# A nanobody against a CHAP domain-containing protein

The target is a CHAP domain-containing protein from Lacihabitans soyangensis.

Target sequence: MLSDSRVAVIEVAKKDVGLIEGKSNTGFTQKYAQRWNEAHPKGKLALNSAYCGLAVWYWYRGAGLDPNISFSPRALNWKTNCVKPVSFFGLTIKDIEGIPMASAVVYKNSWGNHVGLFEKAIMADIYTYEGNTSSARSVTKYPSRKEGVFYLKTSVNNKDLKPIYYCDCIKQSKAI

Starting nanobody, numbered sequentially along the chain: EVQLVESGGGLVQAGGSLRLSCVASGITLSNDILAWYRQPPGNERDWVATIIDRGTYYADSVKGRFTVSRDNAKNTLYLQMNSLEPEDTATYYCWDFDQYIWGQGTLVTVSS

Backbone model:
């Protein structure tokens, strides 16, 4: 069950890779806030809301799971509502390569937090599905910088977008 | 109007088989993420199986016994349930994630 659930979450995210957002988070990426609003009719978000956390939630929902972060989809809530958050500080390469598939990875950058969906690690590089981000870290090369949903490679030592926590959200999820 | 309608439920002896159908109207299922859930009497809803494109994914409790499939020409999602156990007794629901709709459910009762 859990391994099939993990693969299912990744496969939902994979269907969204290459979605390019319009100005100010418009276009197809508005579906993330739209689905949140359908599930949370008394806490609706603007359709052009920042959506990195909403995307991870959406991918969980597409796999039939509620990741139990229900009071807000903001990026940091993937750590604060995590039952067993794990800090990246002091992890060995073996620890990083052992991060469970479909974990949420919370990042710190200069303006706040970001979150993505973990697939795998190879040495100190993590591979994630992320929305509300640029194509700069994308495994697939784009002719010019795009904003949207991508499959990305990030060093755990990246100074500009530093992975700080992960949460194995599968273990706290319930069926929707 | 968009609808999902489950059918094929009923009473079956342990060890038996049933095939559930979920027919969609008002939408086309062909590219949608689709799933089966079940709710045992008096219990929370459980995930059963999901189909994403050609991939199929199963709860551990049904893996090897149940098969989810899609017939795009008939706009129908199927759940083939073999080697049924009393613990499989539940109302079975079809779910279309892309349209965010549930079916009404079909009851499966497995007697010992």
């Amino acid at each position: 069950m859990l391994s099939d659930s993990r693969v299912a979450v990744i496969e939902v995210a994979k269907k969204d890779v290459g979605l390019i957002e319009g100005k100010s988070n418009t276009g197809f990426t508005q579906k993330y806030a739209q689905r949140w609003n359908e599930a949370h009719p008394k806490g609706k978000l603007a359709l052009n809301s920042a959506y990195c956390g909403l995307a991870v939630w959406y991918w969980y929902r597409g796999a039939g799971l509620d990741p139990n972060i229900s009071f807000s989809p903001r990026a940091l809530n993937w750590k604060t509502n995590c039952v067993k958050p794990v800090s990246f500080f002091g992890l060995t390469i073996k620890d990083i390569e052992g991060i469970p598939m479909a974990s949420a990875v919370v990042y710190k950058n200069s303006w706040g937090n970001h979150v993505g969906l973990f697939e795998k690690a190879i040495m100190a590089d993590i591979y994630t599905y992320e929305g509300n981000t640029s194509s700069a870290r994308s495994v697939t090369k784009y002719p010019s910088r795009k904003e949207g949903v991508f499959y990305l490679k990030t060093s755990v030592n990246n100074k500009d977008l530093k992975p700080i926590y992960y949460c194995d959200c599968i273990k706290q999820s319930k069926a929707i | 109007e968009v609808q999902l309608v489950e059918s094929g439920g009923g009473l079956v002896q342990a060890g038996g088989s049933l095939r559930l159908s979920c027919v969609a109207s008002g939408i086309t299922l062909s590219n949608d993420i689709l799933a089966w859930y079940r709710q045992p009497p008096g219990n929370e809803r459980d995930w059963v199986a999901t189909i994403i494109d050609r991939g199929t994914y199963y709860a551990d409790s049904v893996k090897g016994r149940f098969t989810v499939s899609r017939d795009n020409a008939k706009n129908t999602l199927y759940l083939q349930m073999n080697s049924l156990e009393p613990e499989d007794t539940a109302t079975y629901y079809c779910w279309d994630f892309d349209q965010y709709i549930w079916g009404q459910g079909t009851l499966v009762t497995v007697s010992s």

Every complex described here is a computer model, and every binding outcome is a prediction drawn from such models.

## CDR2 and CDR3 against the target's helices

The first variant makes the binder changes Y57K and Y100F, and predicted affinity is far lower than for the starting design, our baseline. In that design, Y57 in CDR2 lies against the target's helical D4, V7, A8 and E11, while Y100 in CDR3 rests on target R35 and hydrogen-bonds to R61. The variant loses a ring and a hydroxyl, but cannot be placed reliably, so its contacts are unknown. Changes that lower predicted affinity are discarded.

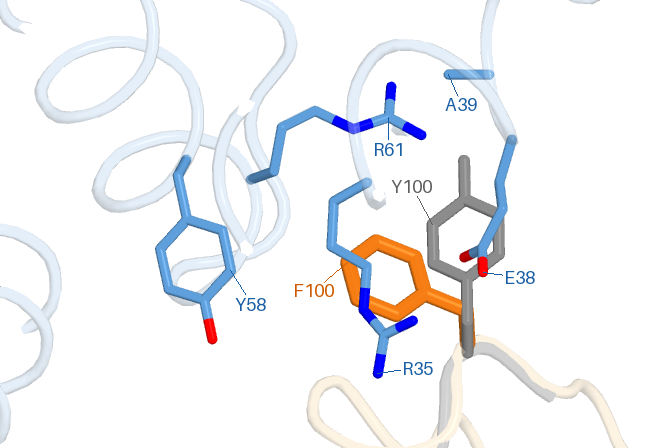
Y100F overlaid on the baseline pose near target R35 and R61, with the old side chain gray, the new one orange and target residues blue. Only one of the repeated predictions is pictured each time, with dashes for its possible hydrogen bonds; the text goes by what most predictions agree on, which may be fewer bonds.

Y57N with Y100L also gives much lower predicted affinity. No dependable pose emerges, though asparagine is plausibly too small and polar to cover the helix as tyrosine does.

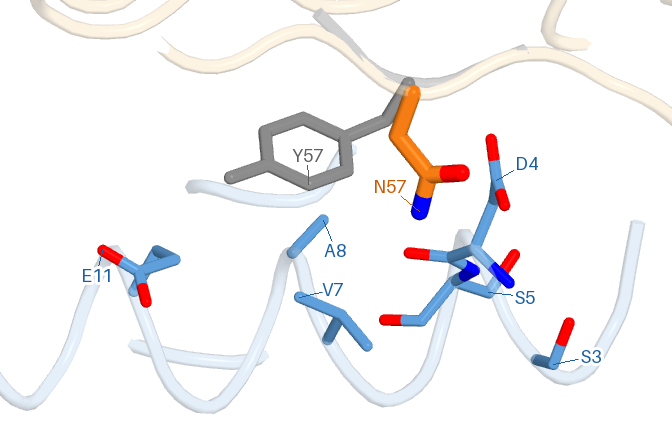
Y57N overlaid on the baseline pose, beside target D4, V7, A8 and E11.

With I52G and F97L, predicted affinity falls sharply. Binder I52 normally sits against target A8, E11 and K15, and binder F97 against target Y58, R61 and G62. Both changes remove nonpolar bulk, which may explain why the modelled placement becomes uncertain.

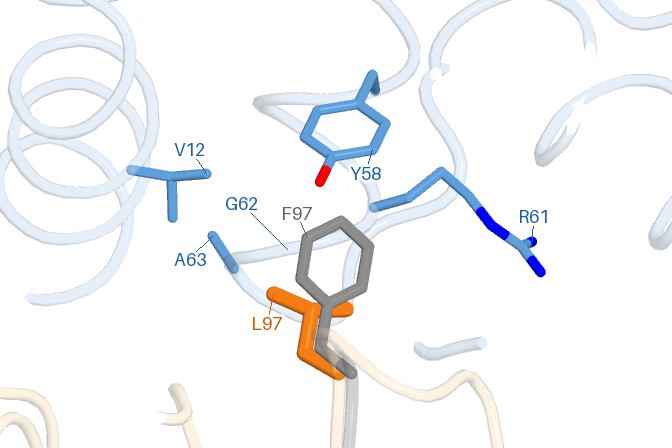
F97L overlaid on the baseline pose, beside target Y58, R61 and G62.

Pairing I52T with Y100G leaves predicted affinity far lower. Threonine would bring a polar group toward target A8, and glycine has no side chain to lay on R35, but the pose is too doubtful to confirm either effect.

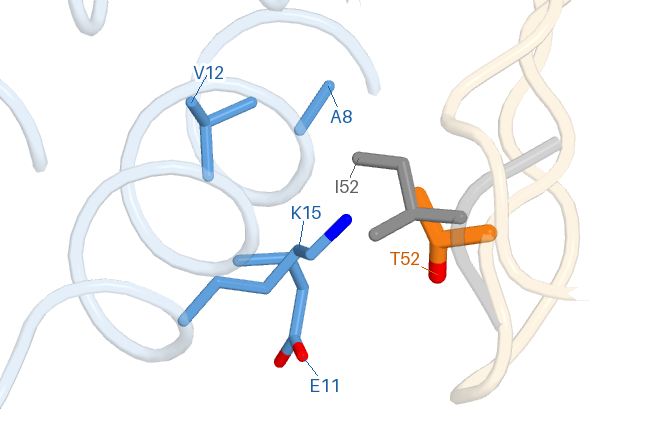
I52T beside target A8, E11, V12 and K15.

Y57K returns alongside Y100K, and predicted affinity is again much lower. The binder finds no clear position. Besides the loss of both rings, a lysine near target R35 and R61 could suffer charge repulsion.

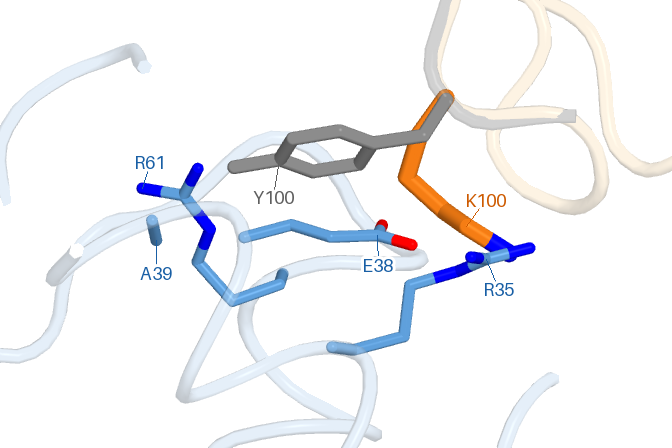
Y100K overlaid on the baseline pose, near target R35 and R61.

Y58P and Y100I together lower predicted affinity steeply. Binder Y58 makes a backbone hydrogen bond to target D4, and proline, which lacks an amide hydrogen and constrains the chain, could disrupt it. With no trustworthy pose and Y100 also replaced, that remains a guess.

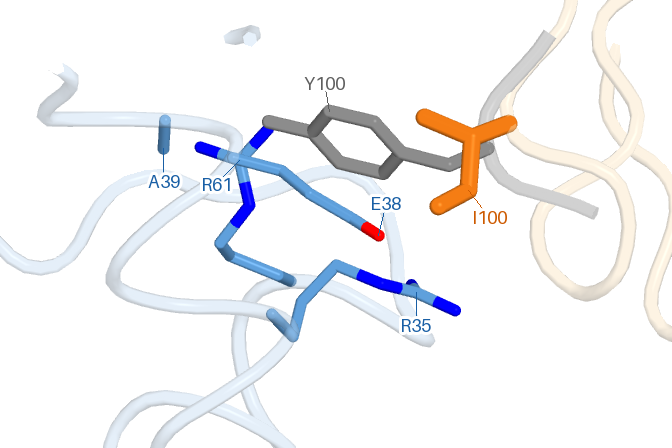
Y100I near target R35, E38 and R61.

For F97W with Y100Q, predicted affinity is far higher, and this variant becomes the baseline. W97 keeps the phenylalanine's contacts with target Y58, R61 and G62, and adds packing and a backbone hydrogen bond to R35. Q100 still leans on target R35 but gives up the hydrogen bond to R61. Elsewhere, binder N31 loses its backbone hydrogen bond to target K15.

Tryptophan's broad ring suits the flat, charged ends of arginines, so fuller coverage of this patch is a reasonable explanation, although neither change is tested alone. Evidently tyrosine at 100 is dispensable, at least alongside W97.

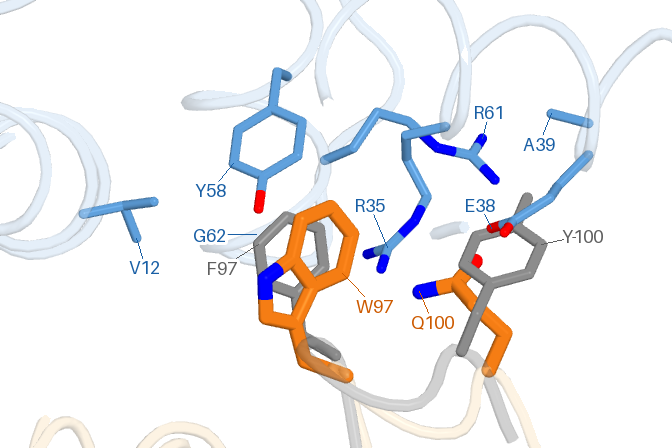
F97W and Y100Q among target R35, Y58, R61 and G62.

## Around the target's K15 and R35

D32N plus Q100G brings predicted affinity far below the new baseline. There, binder D32 in CDR1 lies against target K15 and forms a salt bridge with it. Neutral N32 holds no lasting contact, G100 lets go of target R35, and binder Y37 no longer rests on target A175. Any of these losses could contribute.

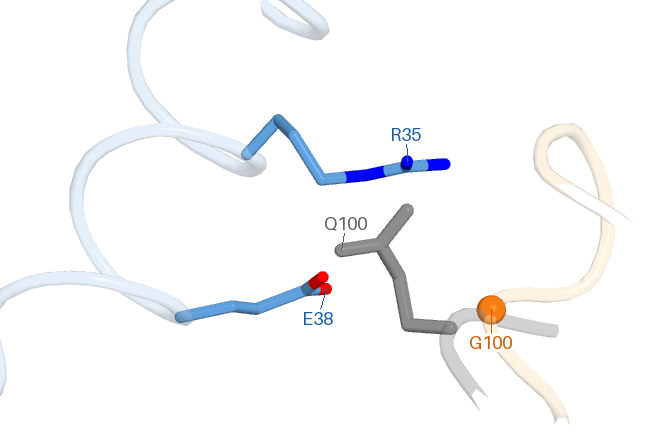
Q100G beside target R35 and E38.

Combining D53W and Q100D makes predicted affinity much lower. Position 53 trades a salt bridge with target K15 for simple packing. D100 gains salt bridges to target R35 and R61, but also sits near the negatively charged E38. The lost K15 pairing, that repulsion or both may outweigh the gains: a new charge has to suit all its neighbors.

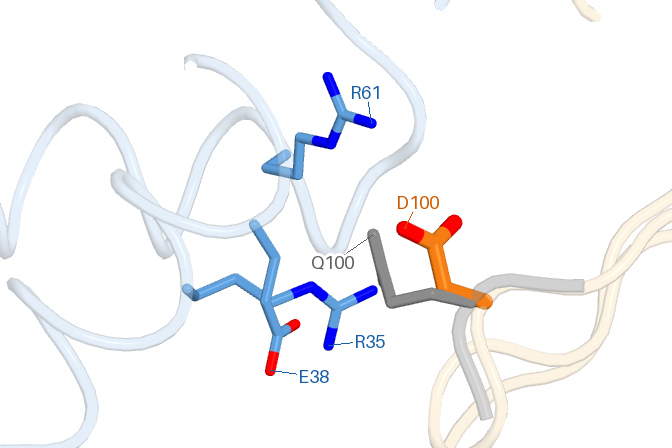
Q100D among target R35, E38 and R61.

## CDR2 and the adjoining framework

Y57L with Y58R yields far lower predicted affinity. The model cannot settle on a placement. Leucine is hydrophobic but lacks the flat face that binder Y57 lays along the target helix, so shape may matter here, although the arginine could also be responsible.

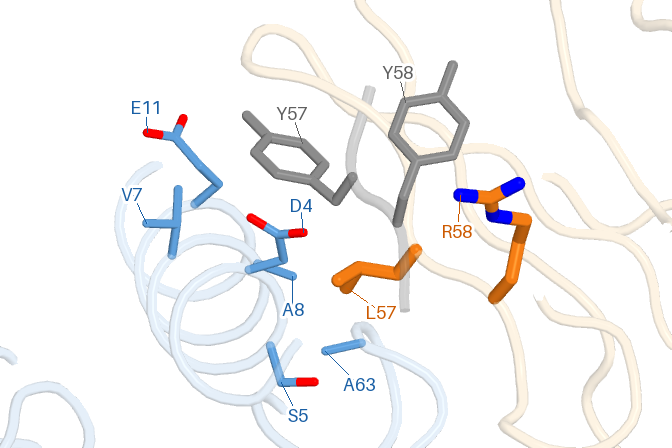
Y57L and Y58R near target D4, V7, A8 and E11.

T50V with Y58K gives higher predicted affinity, and both changes join the baseline. Binder K58 preserves the backbone hydrogen bond to target D4, which does not need a tyrosine side chain. T50 only grazes target A63, and V50 just brushes A8, G62 and A63.

The clearer difference is in the binder's framework. W47 gains a hydrogen bond to the backbone of target A63 and settles against G64 and L65, while binder K63 loses its packing on target D4. The benefit may therefore come indirectly, from a shift in how the nanobody sits.

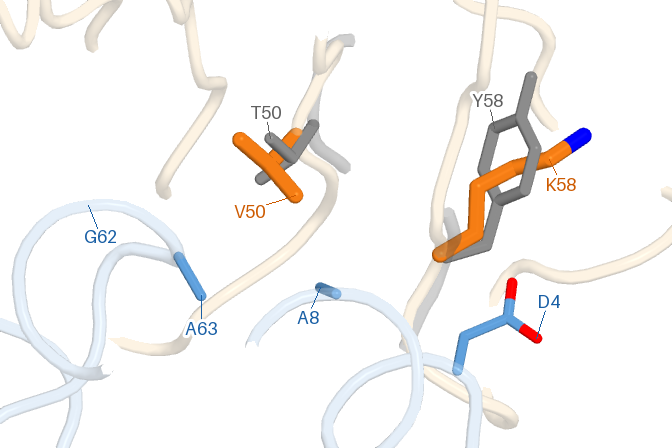
Y58K and T50V near target D4, A8, G62 and A63.

After I52L and Y57G, predicted affinity is much lower. In the baseline, I52 meets target A8, E11 and V12, next to the stretch covered by binder Y57. Reshaping one side chain and removing the other probably undermines this shared surface, though no reliable pose shows how.

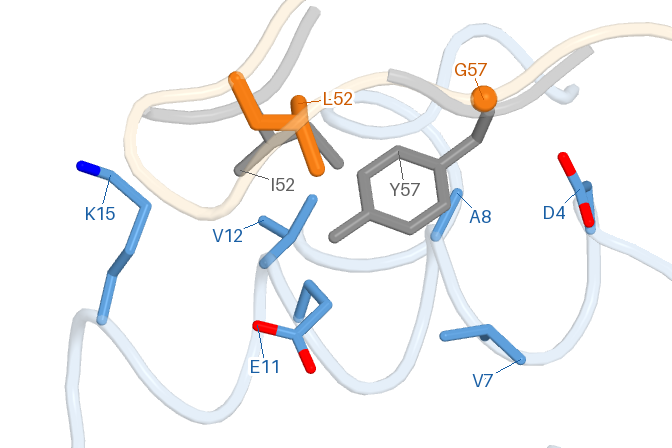
I52L and Y57G overlaid on the baseline pose, along target D4, V7, A8, E11 and V12.

T56Q and Y57E likewise send predicted affinity far lower. Binder T56 has only a glancing contact with target D4 to lose, whereas E57 would replace a ring with a negative charge near the target's acidic D4 and E11. Repulsion is plausible, but the placement is unresolved.

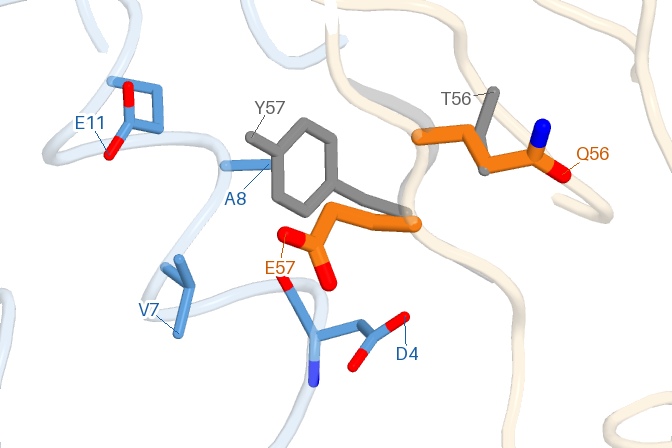
Y57E and T56Q overlaid on the baseline pose, beside target D4, V7, A8 and E11.

## Polar and aromatic contacts across the CDRs

With S30E and D98H, predicted affinity is higher, and the pair is carried into the baseline. Position 30 makes no persistent target contact before or after. D98 scarcely reaches target R35, whereas H98 forms a backbone hydrogen bond to it, as D98 does in the starting design. Meanwhile, binder I52 stops packing against target V12, and binder D53 against target K15, though its salt bridge survives. The restored hydrogen bond may help, but these contacts do not fully explain the gain.

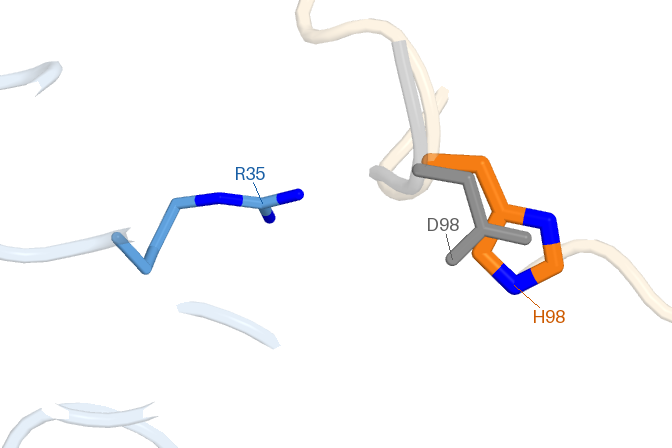
D98H beside target R35.

D53L together with Y57F produces much lower predicted affinity. F57 still covers target D4, V7, A8 and E11, while L53 loses the salt bridge and hardly meets target K15. This points toward the missing charge pair, although a role for the tyrosine hydroxyl cannot be excluded.

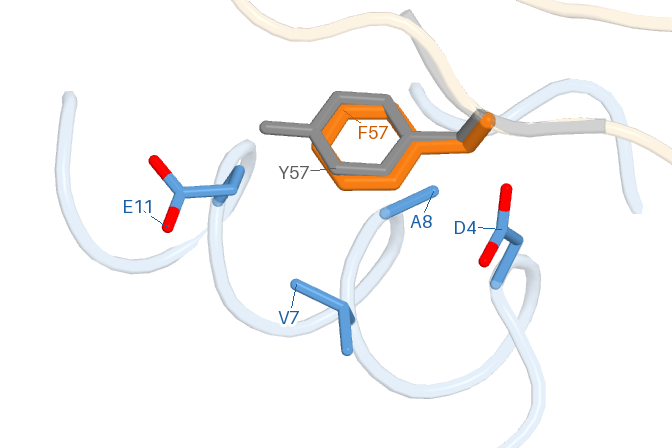
Y57F against target D4, V7, A8 and E11.

For D53G with W95E, predicted affinity drops far below the baseline. Glycine cannot pair with target K15, and glutamate puts a charge where binder W95 rests on target G64 and I176. Either could account for the lack of a credible pose.

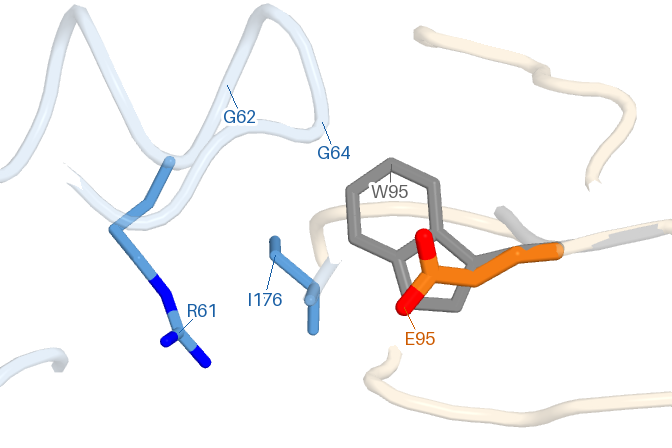
W95E overlaid on the baseline pose, near target G64 and I176.

D53S and Y57V give far lower predicted affinity, so the baseline stands. The variant's contacts are uncertain, but serine offers no charge to target K15, and valine is probably too short to span the helix from D4 to E11.

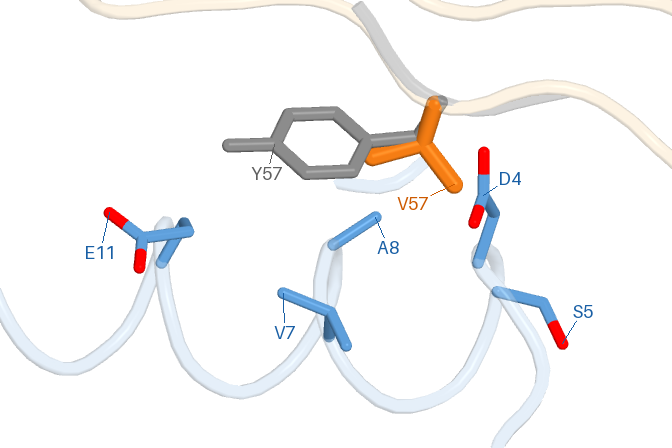
Y57V overlaid on the baseline pose, beside target D4, V7, A8 and E11.

## The whole interface

The best design carries S30E, T50V, Y58K, F97W, D98H and Y100Q. Its predicted affinity is far higher than the starting design's, and its interface is modelled with confidence.

Final sequence: EVQLVESGGGLVQAGGSLRLSCVASGITLENDILAWYRQPPGNERDWVAVIIDRGTYKADSVKGRFTVSRDNAKNTLYLQMNSLEPEDTATYYCWDWHQQIWGQGTLVTVSS

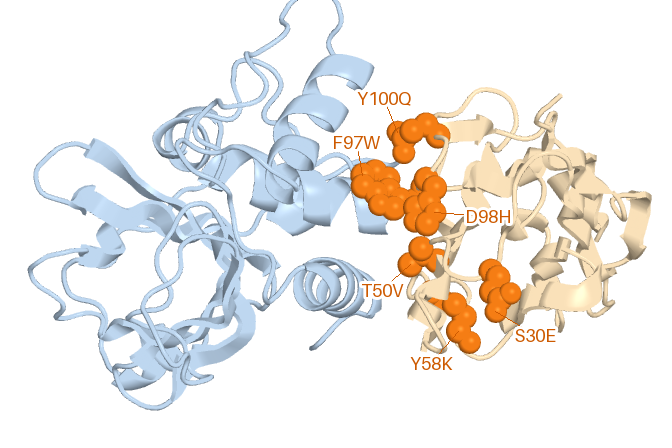
The final complex, with the target pale blue, the binder pale orange and side chains that differ from the start as orange spheres.

Along the target helix from D4 to K15, the predictions favor a binder with hydrophobic I52, aromatic Y57 and an acidic D53 to pair with target K15. Binder position 58 accepts tyrosine or lysine, both keeping the backbone hydrogen bond to target D4, which also forms a salt bridge with binder K63.

At the target's R35, Y58 and R61, they favor a large aromatic residue, W97, accompanied by the polar H98 and Q100. The target's loop at A63 to L65 and its tail at A175 and I176 meet the binder's aromatic Y37, W47, W95 and W102, with binder R45 hydrogen-bonding to the tail's backbone. Of that group only W95 is varied, so the case for the others rests on modelled contacts.

The predictions argue against removing the ring at binder position 57 or the charge at 32 or 53, shrinking 52, 95 or 97, and placing proline at 58 or glycine or a charge at 100. Because every variant pairs two changes, each of these preferences is an inference, best supported where different pairs agree, as at 53 and 57.